The target is a probable chorismate pyruvate-lyase from Gallibacterium, or possibly one domain of it: MLKYQSYRRSLQQMQWLADFNQLPKRQQQWLMITGSLTAALKQQCNQFSVQPIFEGWVTDNGDTEIQVHTQQYWLREVILLGDQQPWIFARTIIPIDTFNQYKQQIQQLGNQPIGEWLFQQPIQRSKLMWGKTTTEFARRSVLTLSQHPFFISELFLEDFWLKA

The starting design is a 78-residue minibinder: MKFLKKETKEEIKKLRKEAKKEMKKKVKKGKEYTDDEIEDLVYDVAFYLQKKNPNFIWSSEAEKALKKILKEVIKKRK

Structure prediction before any mutation:
Amino acid sequence: MLKYQSYRRSLQQMQWLADFNQLPKRQQQWLMITGSLTAALKQQCNQFSVQPIFEGWVTDNGDTEIQVHTQQYWLREVILLGDQQPWIFARTIIPIDTFNQYKQQIQQLGNQPIGEWLFQQPIQRSKLMWGKTTTEFARRSVLTLSQHPFFISELFLEDFWLKA
Amino acid sequence: MKFLKKETKEEIKKLRKEAKKEMKKKVKKGKEYTDDEIEDLVYDVAFYLQKKNPNFIWSSEAEKALKKILKEVIKKRK
């Protein structure tokens, strides 16, 4: 049984910062990727895989900085693995109005990261921020498609940084 | 306690029974569980319930209720 609660706490307790120049160059390059993170990760391993952790309706989004006026969110949490090592804990929070607009596309994803679909769309990214713990680095941003936001956080785990 | 959009006493009873049945499959006899392991297992059960019950809504009240049931299941299997 994998322990995911520590990943959730890392994202919840993160101090989010806007100035990416404070990051070492390697972390800056990865956290600032503007295209599909999944596509970039696939180039770094022989086997890329996705482990679903949770998906469903929630009333508490677990992110105190989201200021959307709704009481219901679709939450997707996955682990992205490179060569069976956990690399990214990805957390997507979708307000109910966004979910209803793109219901078919979201439901057709299966286990695939939402970025596989989103970055093929004319999205606008805003509020890109970063944070870190002792061994982890994270980014968060708002991806907006036709005025409907998706709130995305990605925690880059220690194993990702320890790879060559 | 709000597990569902439209809750009745019968629906809550069925959901709690389903949750307890799934927990009994996942809980190992005699194992000591940390708080993190309990929370992770609660999330696993909630994900299972979401798949089986389309009206299921995960809330802090639901989490507290599932934790309570899980702790009782763990205690009985010691």
């Amino acid at each position: 049984m994998l322990k995911y609660q520590s990943y959730r706490r890392s994202l919840q307790q993160m101090q989010w910062l806007a100035d990416f120049n404070q990051l070492p160059k390697r972390q800056q390059q990865w956290l600032m990727i503007t295209g599909s993170l999944t596509a970039a990760l696939k180039q770094q391993c022989n086997q890329f895989s996705v482990q679903p952790i949770f998906e469903g309706w929630v009333t508490d989004n677990g992110d105190t900085e989201i200021q959307v006026h709704t009481q219901q969110y679709w939450l997707r949490e996955v682990i992205l693995l490179g060569d069976q090592q956990p690399w990214i804990f990805a957390r997507t929070i979708i307000p109910i109005d966004t979910f209803n607009q793109y219901k078919q596309q979201i439901q057709q994803l299966g286990n695939q990261p939402i970025g596989e679909w989103l970055f093929q769309q004319p999205i606008q990214r805003s509020k890109l921020m970063w944070g870190k713990t002792t061994t982890e680095f994270a980014r968060r941003s708002v991806l907006t498609l036709s005025q409907h936001p998706f709130f995305i956080s990605e925690l880059f785990l220690e194993d990702f940084w320890l790879k060559a | 306690m709000k597990f569902l959009k439209k809750e009745t006493k019968e629906e809550i009873k069925k959901l709690r029974k389903e949750a307890k049945k799934e927990m009994k499959k996942k809980v190992k006899k005699g194992k000591e569980y940390t708080d993190d392991e309990i929370e992770d297992l609660v999330y696993d059960v909630a994900f299972y319930l979401q798949k089986k019950n389309p009206n299921f809504i995960w809330s802090s009240e639901a989490e507290k209720a599932l934790k309570k049931i899980l702790k009782e299941v763990i205690k009985k299997r010691k």

The site has two parts. Near the target's N-terminus, L2 and K3 lead into a helix bearing Y4, Q5, R8 and R9. Beside it, a strand runs from P52 to V58 and ends in a loop at T59 and D60, with Q72, W74 and E77 nearby. All structures and effects on binding described here are computed estimates, and none has been measured.

The binder's second helix spans both parts. Its D36 and D40 form salt bridges with target R9 and R8, E39 hydrogen-bonds to Q5, and Y43, F47 and Q50 lie along the surface from R8 to G56. In the following loop, binder I57 and W58 meet the end of the target strand. Each mutant is made from, and compared with, the best design so far, called the working design.

K5→S/F47→W is predicted to bind more weakly. Binder K5, in a loop, only grazes target Q72, whereas F47 covers target P52, I53, F54 and E55. The mutant cannot be placed on the target with confidence. Tryptophan may be too bulky for this patch, although the two replacements cannot be judged separately.

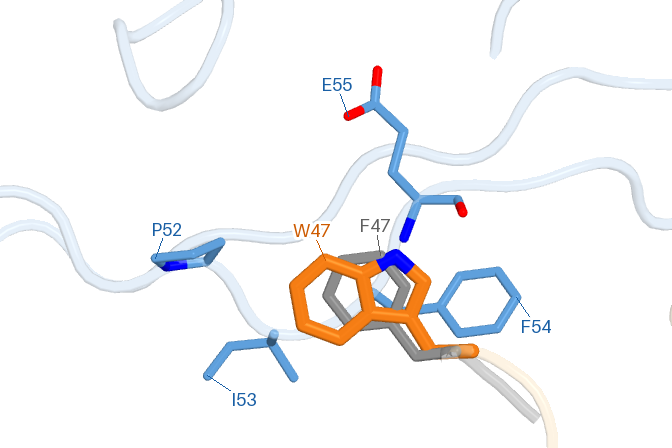
F47→W beside target P52, I53, F54 and E55, with the old side chain in gray, the new one in orange and target residues in blue. The close-ups each come from a single predicted structure, whose polar contacts are dashed; the discussion ignores those that don't recur across predictions.

With F47→N alone, computed binding goes down. A broad nonpolar ring gives way to a short polar amide, and again no reliable complex emerges. The likely cost is the surface that phenylalanine buries against the target strand.

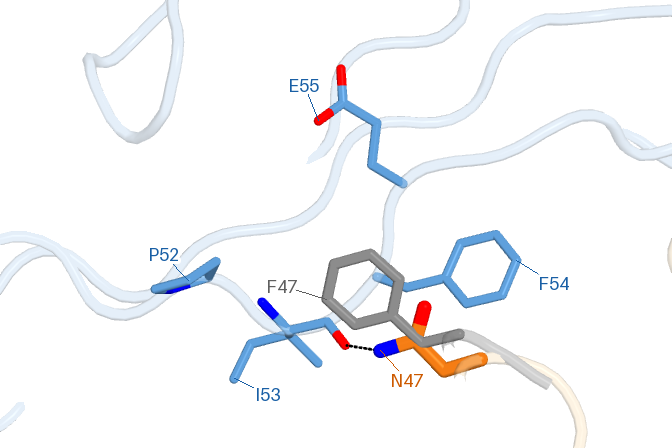
F47→N, shown with target P52, I53, F54 and E55.

D44→W/Q50→W ranks worse. Both positions are on the second helix, where D44 brushes target M1 and Q50 rests against target G56. Two large rings could crowd the interface, but the mutant's placement is too uncertain to show whether either does.

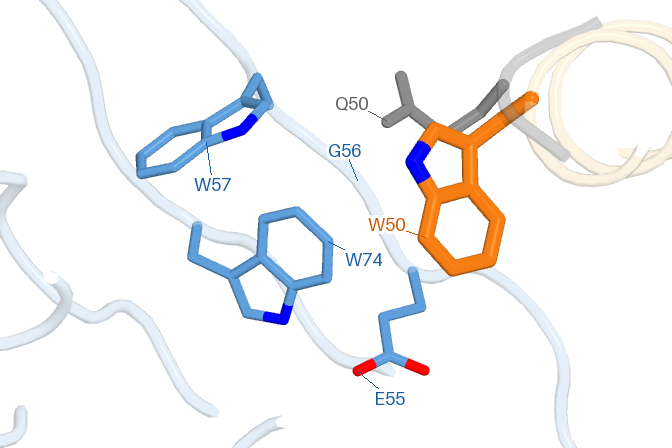
Q50→W near target E55, G56, W57 and W74.

I57→P is predicted to diminish binding. The binder's isoleucine lies against target W57 and V58, and with proline there is no dependable binding mode. Proline restricts the backbone and lacks an amide hydrogen, so it may distort the loop where it meets the target strand.

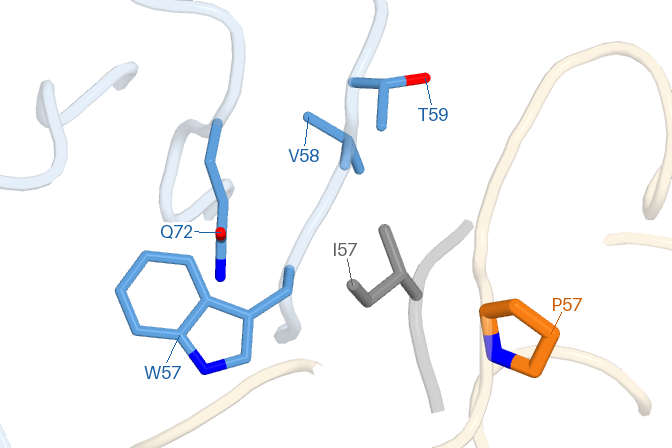
I57→P, with the mutant laid onto the earlier design's pose, beside target W57, V58, T59 and Q72.

F56→Y also ranks worse. This binder loop residue has only marginal contact with target W57, yet adding a hydroxyl leaves the complex poorly defined. The contacts do not explain why.

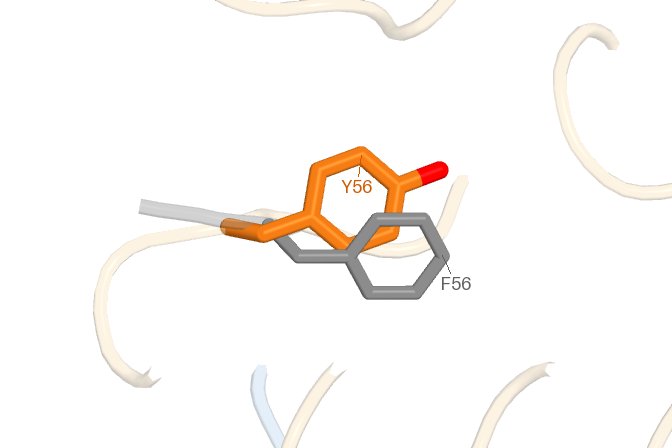
F56→Y, with no target residue close enough to be drawn.

S60→K is predicted to bind more tightly. The serine, in the binder's third helix, has no consistent contact with the target, while the longer lysine just reaches target T59 and D60. A positive charge near that aspartate is plausibly favorable, even with so light a touch. This mutant becomes the working design.

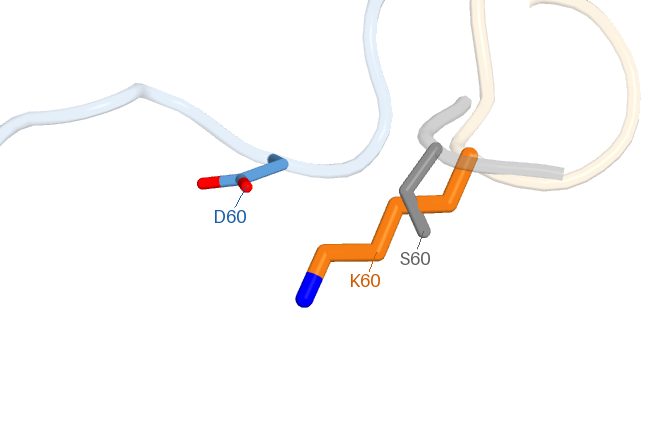
S60→K beside target D60.

F47→N/W58→F is predicted to boost binding. Binder N47 keeps only F54 from the ring's former patch, but hydrogen-bonds to the backbone of target E55. Binder F58 holds on to target V58 and the backbone hydrogen bond with W57, gives up the one with T59, and adds contact with F54. Elsewhere, binder D40 gains a hydrogen bond to the Y4 backbone, and binder S59 and K60 settle against target T59 and D60, respectively.

Since F47→N ranked worse in the starting design, the smaller ring at 58 may be what helps, perhaps by letting the loop sit better. It is not tested alone, however. Both replacements are carried forward.

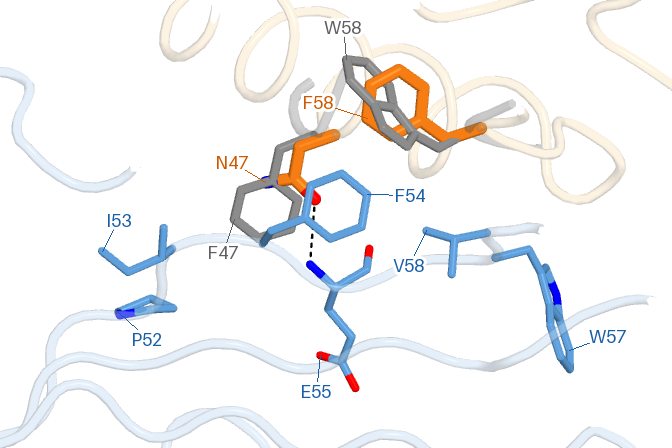
W58→F and F47→N among target P52, I53, F54, E55, W57 and V58.

For S59→D, computed binding goes down. The binder's aspartate touches target T59 just as the serine does, but neighboring K60 loses its contact with target D60. The new negative charge may repel that aspartate or compete with it for the lysine.

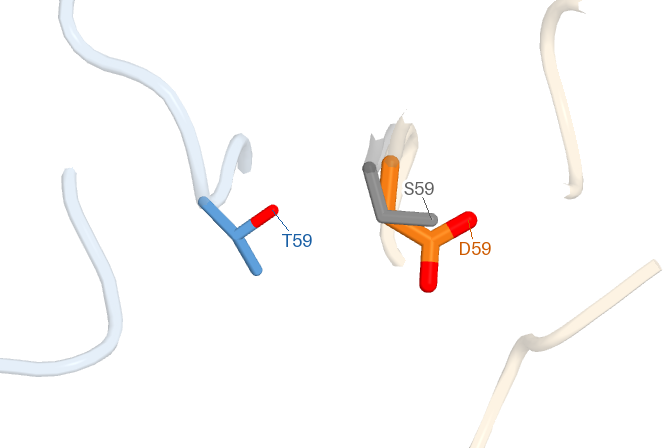
S59→D next to target T59.

D36→P/E37→S ranks far worse. Binder D36 lies against target Q5 and pairs with R9, while E37 only skims L2. The mutant has no trustworthy position on the target. Removing a salt bridge and putting proline into the second helix could both be costly, though the share due to E37→S is unknown.

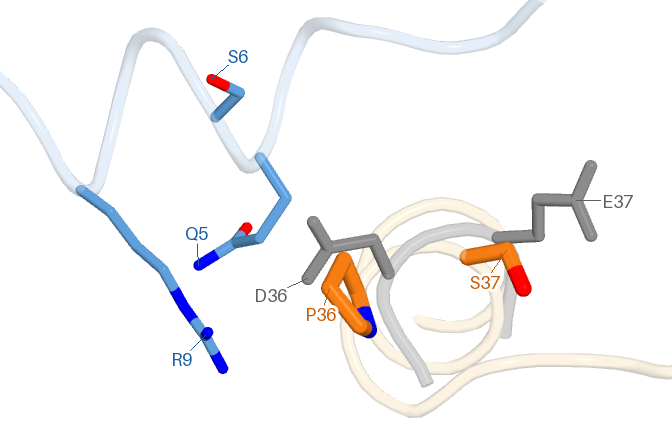
D36→P/E37→S facing target Q5, S6 and R9.

E39→D/N47→L is predicted to bind more weakly. The shorter acid at binder position 39 still meets target Q5. Leucine at 47 touches F54 but cannot make asparagine's side-chain hydrogen bond to the E55 backbone, and binder D40 loses its bond to the Y4 backbone. Leucine seems to give up a polar contact without covering more of the strand, but either replacement could be responsible.

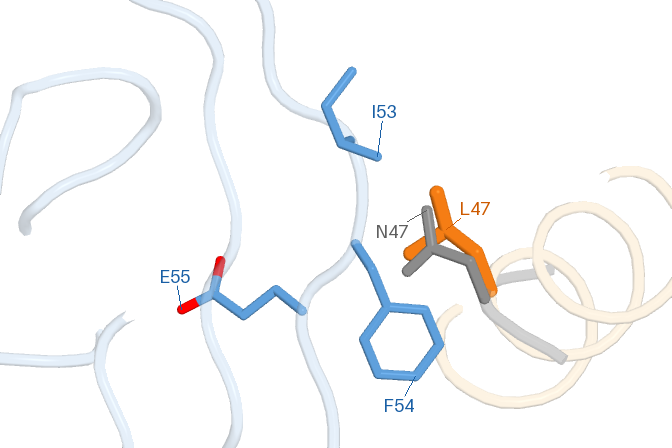
N47→L with target I53, F54 and E55.

Y33→F/N47→F is predicted to bind much more tightly. Binder position 33, in a loop, makes no lasting target contact with either ring. The restored F47 trades the hydrogen bond to E55 for its full spread over target P52, I53, F54 and E55, and binder Q50 now reaches target W74. The contacts point to F47 as the main contributor, though an indirect effect of F33 remains possible. The working design now carries F33, F47, F58 and K60.

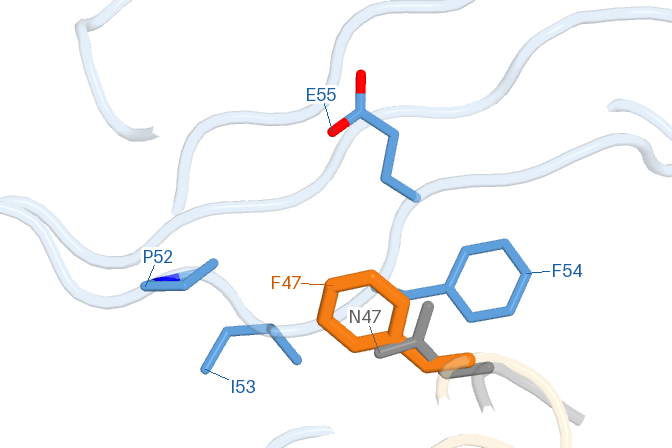
N47→F against target P52, I53, F54 and E55.

K6→D/F47→N is predicted to diminish binding. Binder position 6 stays clear of the target before and after. Asparagine at 47 recovers the hydrogen bond to the E55 backbone, but its packing shrinks to F54, and binder Q50 parts from target W74. This supports the idea that the ring's coverage is worth more than the hydrogen bond.

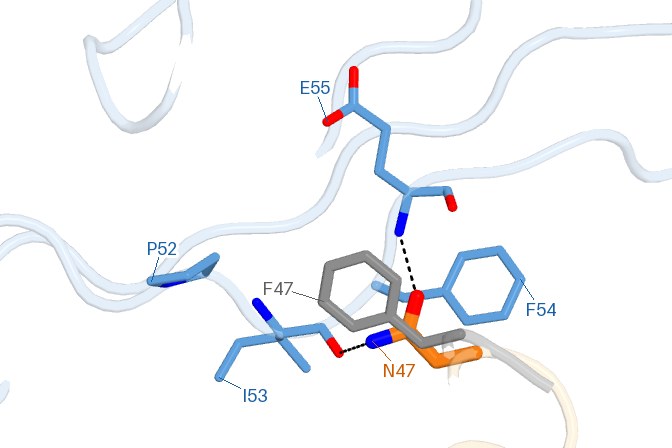
F47→N alongside target P52, I53, F54 and E55.

With F47→N/A65→F, computed binding falls sharply. Here N47 touches target F54 without the hydrogen bond, while binder Q50 loses target W74 and binder I57 loses target W57. Position 65, in the third helix, does not engage the target as either residue. Its added bulk may shift the binder's own packing and compound the loss of F47.

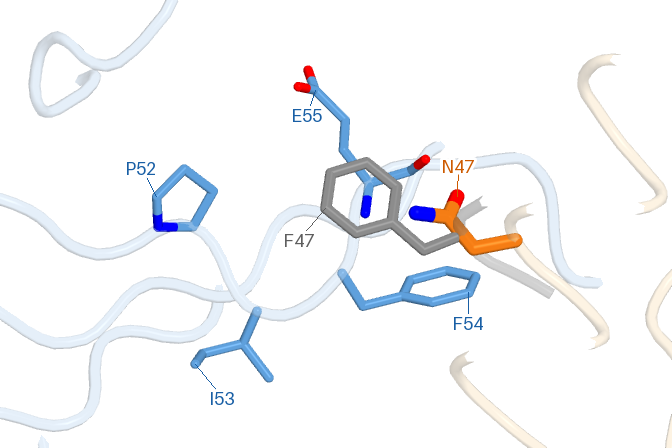
F47→N and the target strand residues P52, I53, F54 and E55.

K6→D/K26→L leaves computed binding about the same. Neither binder position, one in a loop and one in the first helix, has a regular target contact before or after. The working design stays as it is. The apparent tolerance of K6→D suggests that F47→N caused the decline when those two were combined.

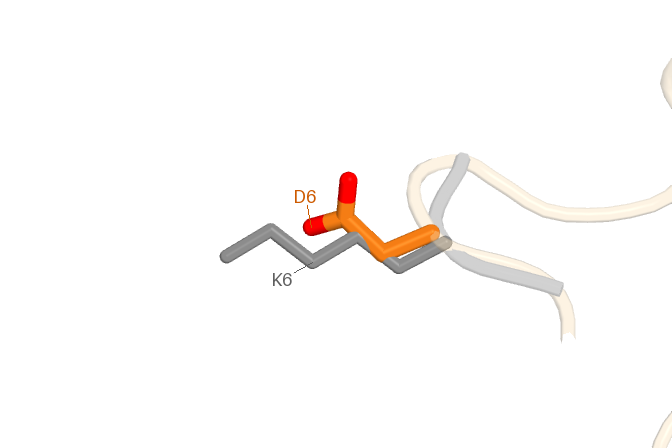
K6→D, with no target residue near enough to be drawn.

I57→P/S59→D ranks far worse. Proline reduces the binder's firm contact with target W57 to a glancing one and skims Q72. Binder D59 presses more closely on target T59 than the serine does, but binder Q50 loses target W74. Each replacement has already ranked worse alone in an earlier design, so both may contribute.

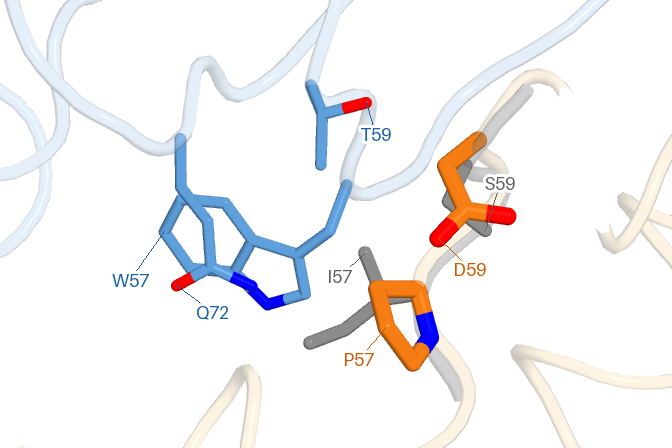
I57→P/S59→D near target W57, T59 and Q72.

D40→E/F58→G is predicted to bind far more weakly, and no convincing complex is found. Binder D40 nestles against target L2, Y4 and Q5, hydrogen-bonds to the backbone of Y4 and Q5, and pairs with R8. Glutamate keeps the charge but may be too long for that arrangement. Glycine at 58 removes the ring that lies on target F54 and V58 and makes the loop more flexible. With both ends of the interface altered at once, the loss cannot be assigned to either.

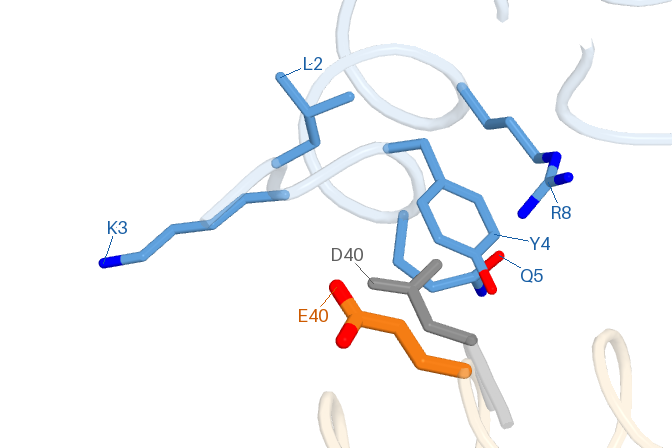
D40→E among target L2, K3, Y4, Q5 and R8.

K26→L/D44→A ranks about level with the working design and is not kept. Binder L26 picks up a faint contact with target M1, while position 44 has no stable contact as aspartate or alanine. Both appear peripheral to the interface.

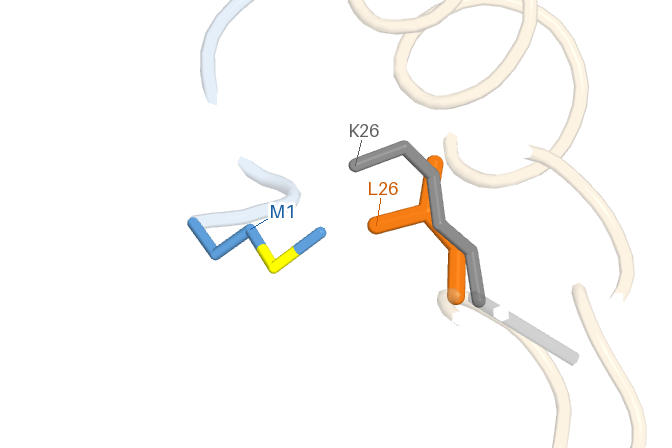
K26→L near target M1.

I57→P, now on its own in the current working design, is predicted to diminish binding greatly. The proline still lies against target W57, and binder F58 even gains a backbone hydrogen bond with target T59. Farther away, however, binder F47 loses target P52 and binder Q50 loses target W74. A stiffened loop may shift how the second helix sits on the strand, so a local gain can come with a larger loss elsewhere.

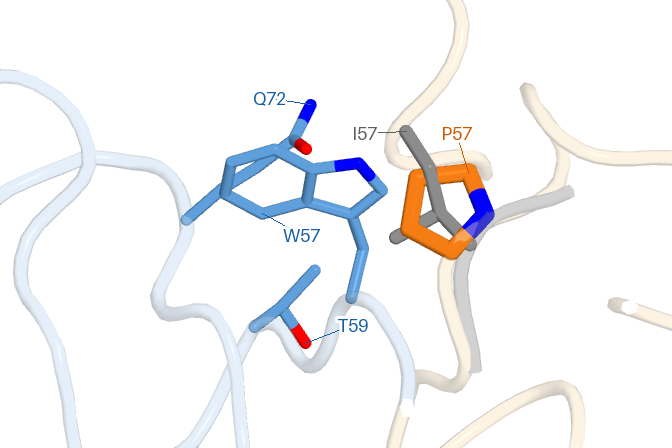
I57→P beside target W57, T59 and Q72.

The best design overall is the starting sequence with Y33→F/W58→F/S60→K. It ranks far better than the start and has a confidently predicted interface, in which binder K60 forms a salt bridge with target D60 and binder Q50 hydrogen-bonds to the backbone of target W57.

Its sequence is: MKFLKKETKEEIKKLRKEAKKEMKKKVKKGKEFTDDEIEDLVYDVAFYLQKKNPNFIFSKEAEKALKKILKEVIKKRK

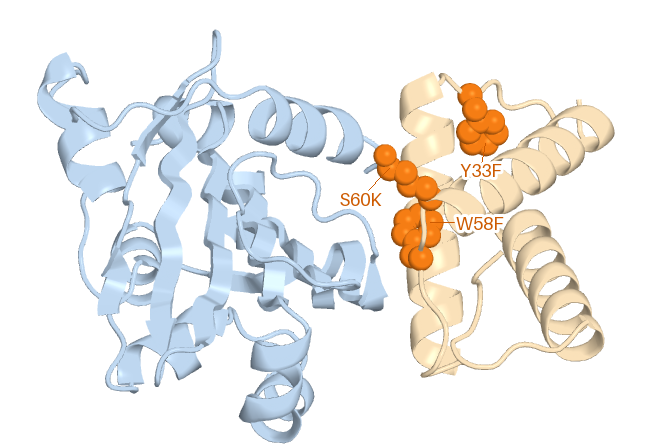
The whole final complex, with the target in pale blue, the binder in pale orange and side chains that differ from the start as orange spheres.

Against this target, the predictions favor a binder that presents acids to the N-terminal helix and aromatic rings to the strand. Binder D36 pairs with target R9, D40 engages R8 and the backbone of Y4 and Q5, and E39 lies against Q5. These acids are best kept, although each was changed only alongside another replacement. Y43, never varied, bridges target R8 and F54.

Along the strand, the predictions favor phenylalanine at binder position 47 to cover target P52 through E55, with Q50 reaching G56, W57 and W74. In the binder's loop, they favor isoleucine at 57 against target W57, and phenylalanine at 58 against F54 and V58 with its backbone bonded to the strand. Beyond that, a neutral serine at 59 and a lysine at 60 suit the target's acidic D60.

The clearest things to avoid are proline at binder position 57, aspartate at 59, tyrosine at 56 and, in most settings tried, asparagine at 47. Proline at 36, glycine at 58, tryptophan at 44, 47 or 50, and phenylalanine at 65 are suspect on the evidence of double mutants only. The replacements tried at binder positions 6 and 26, away from the core of the site, appear to make little difference to predicted binding.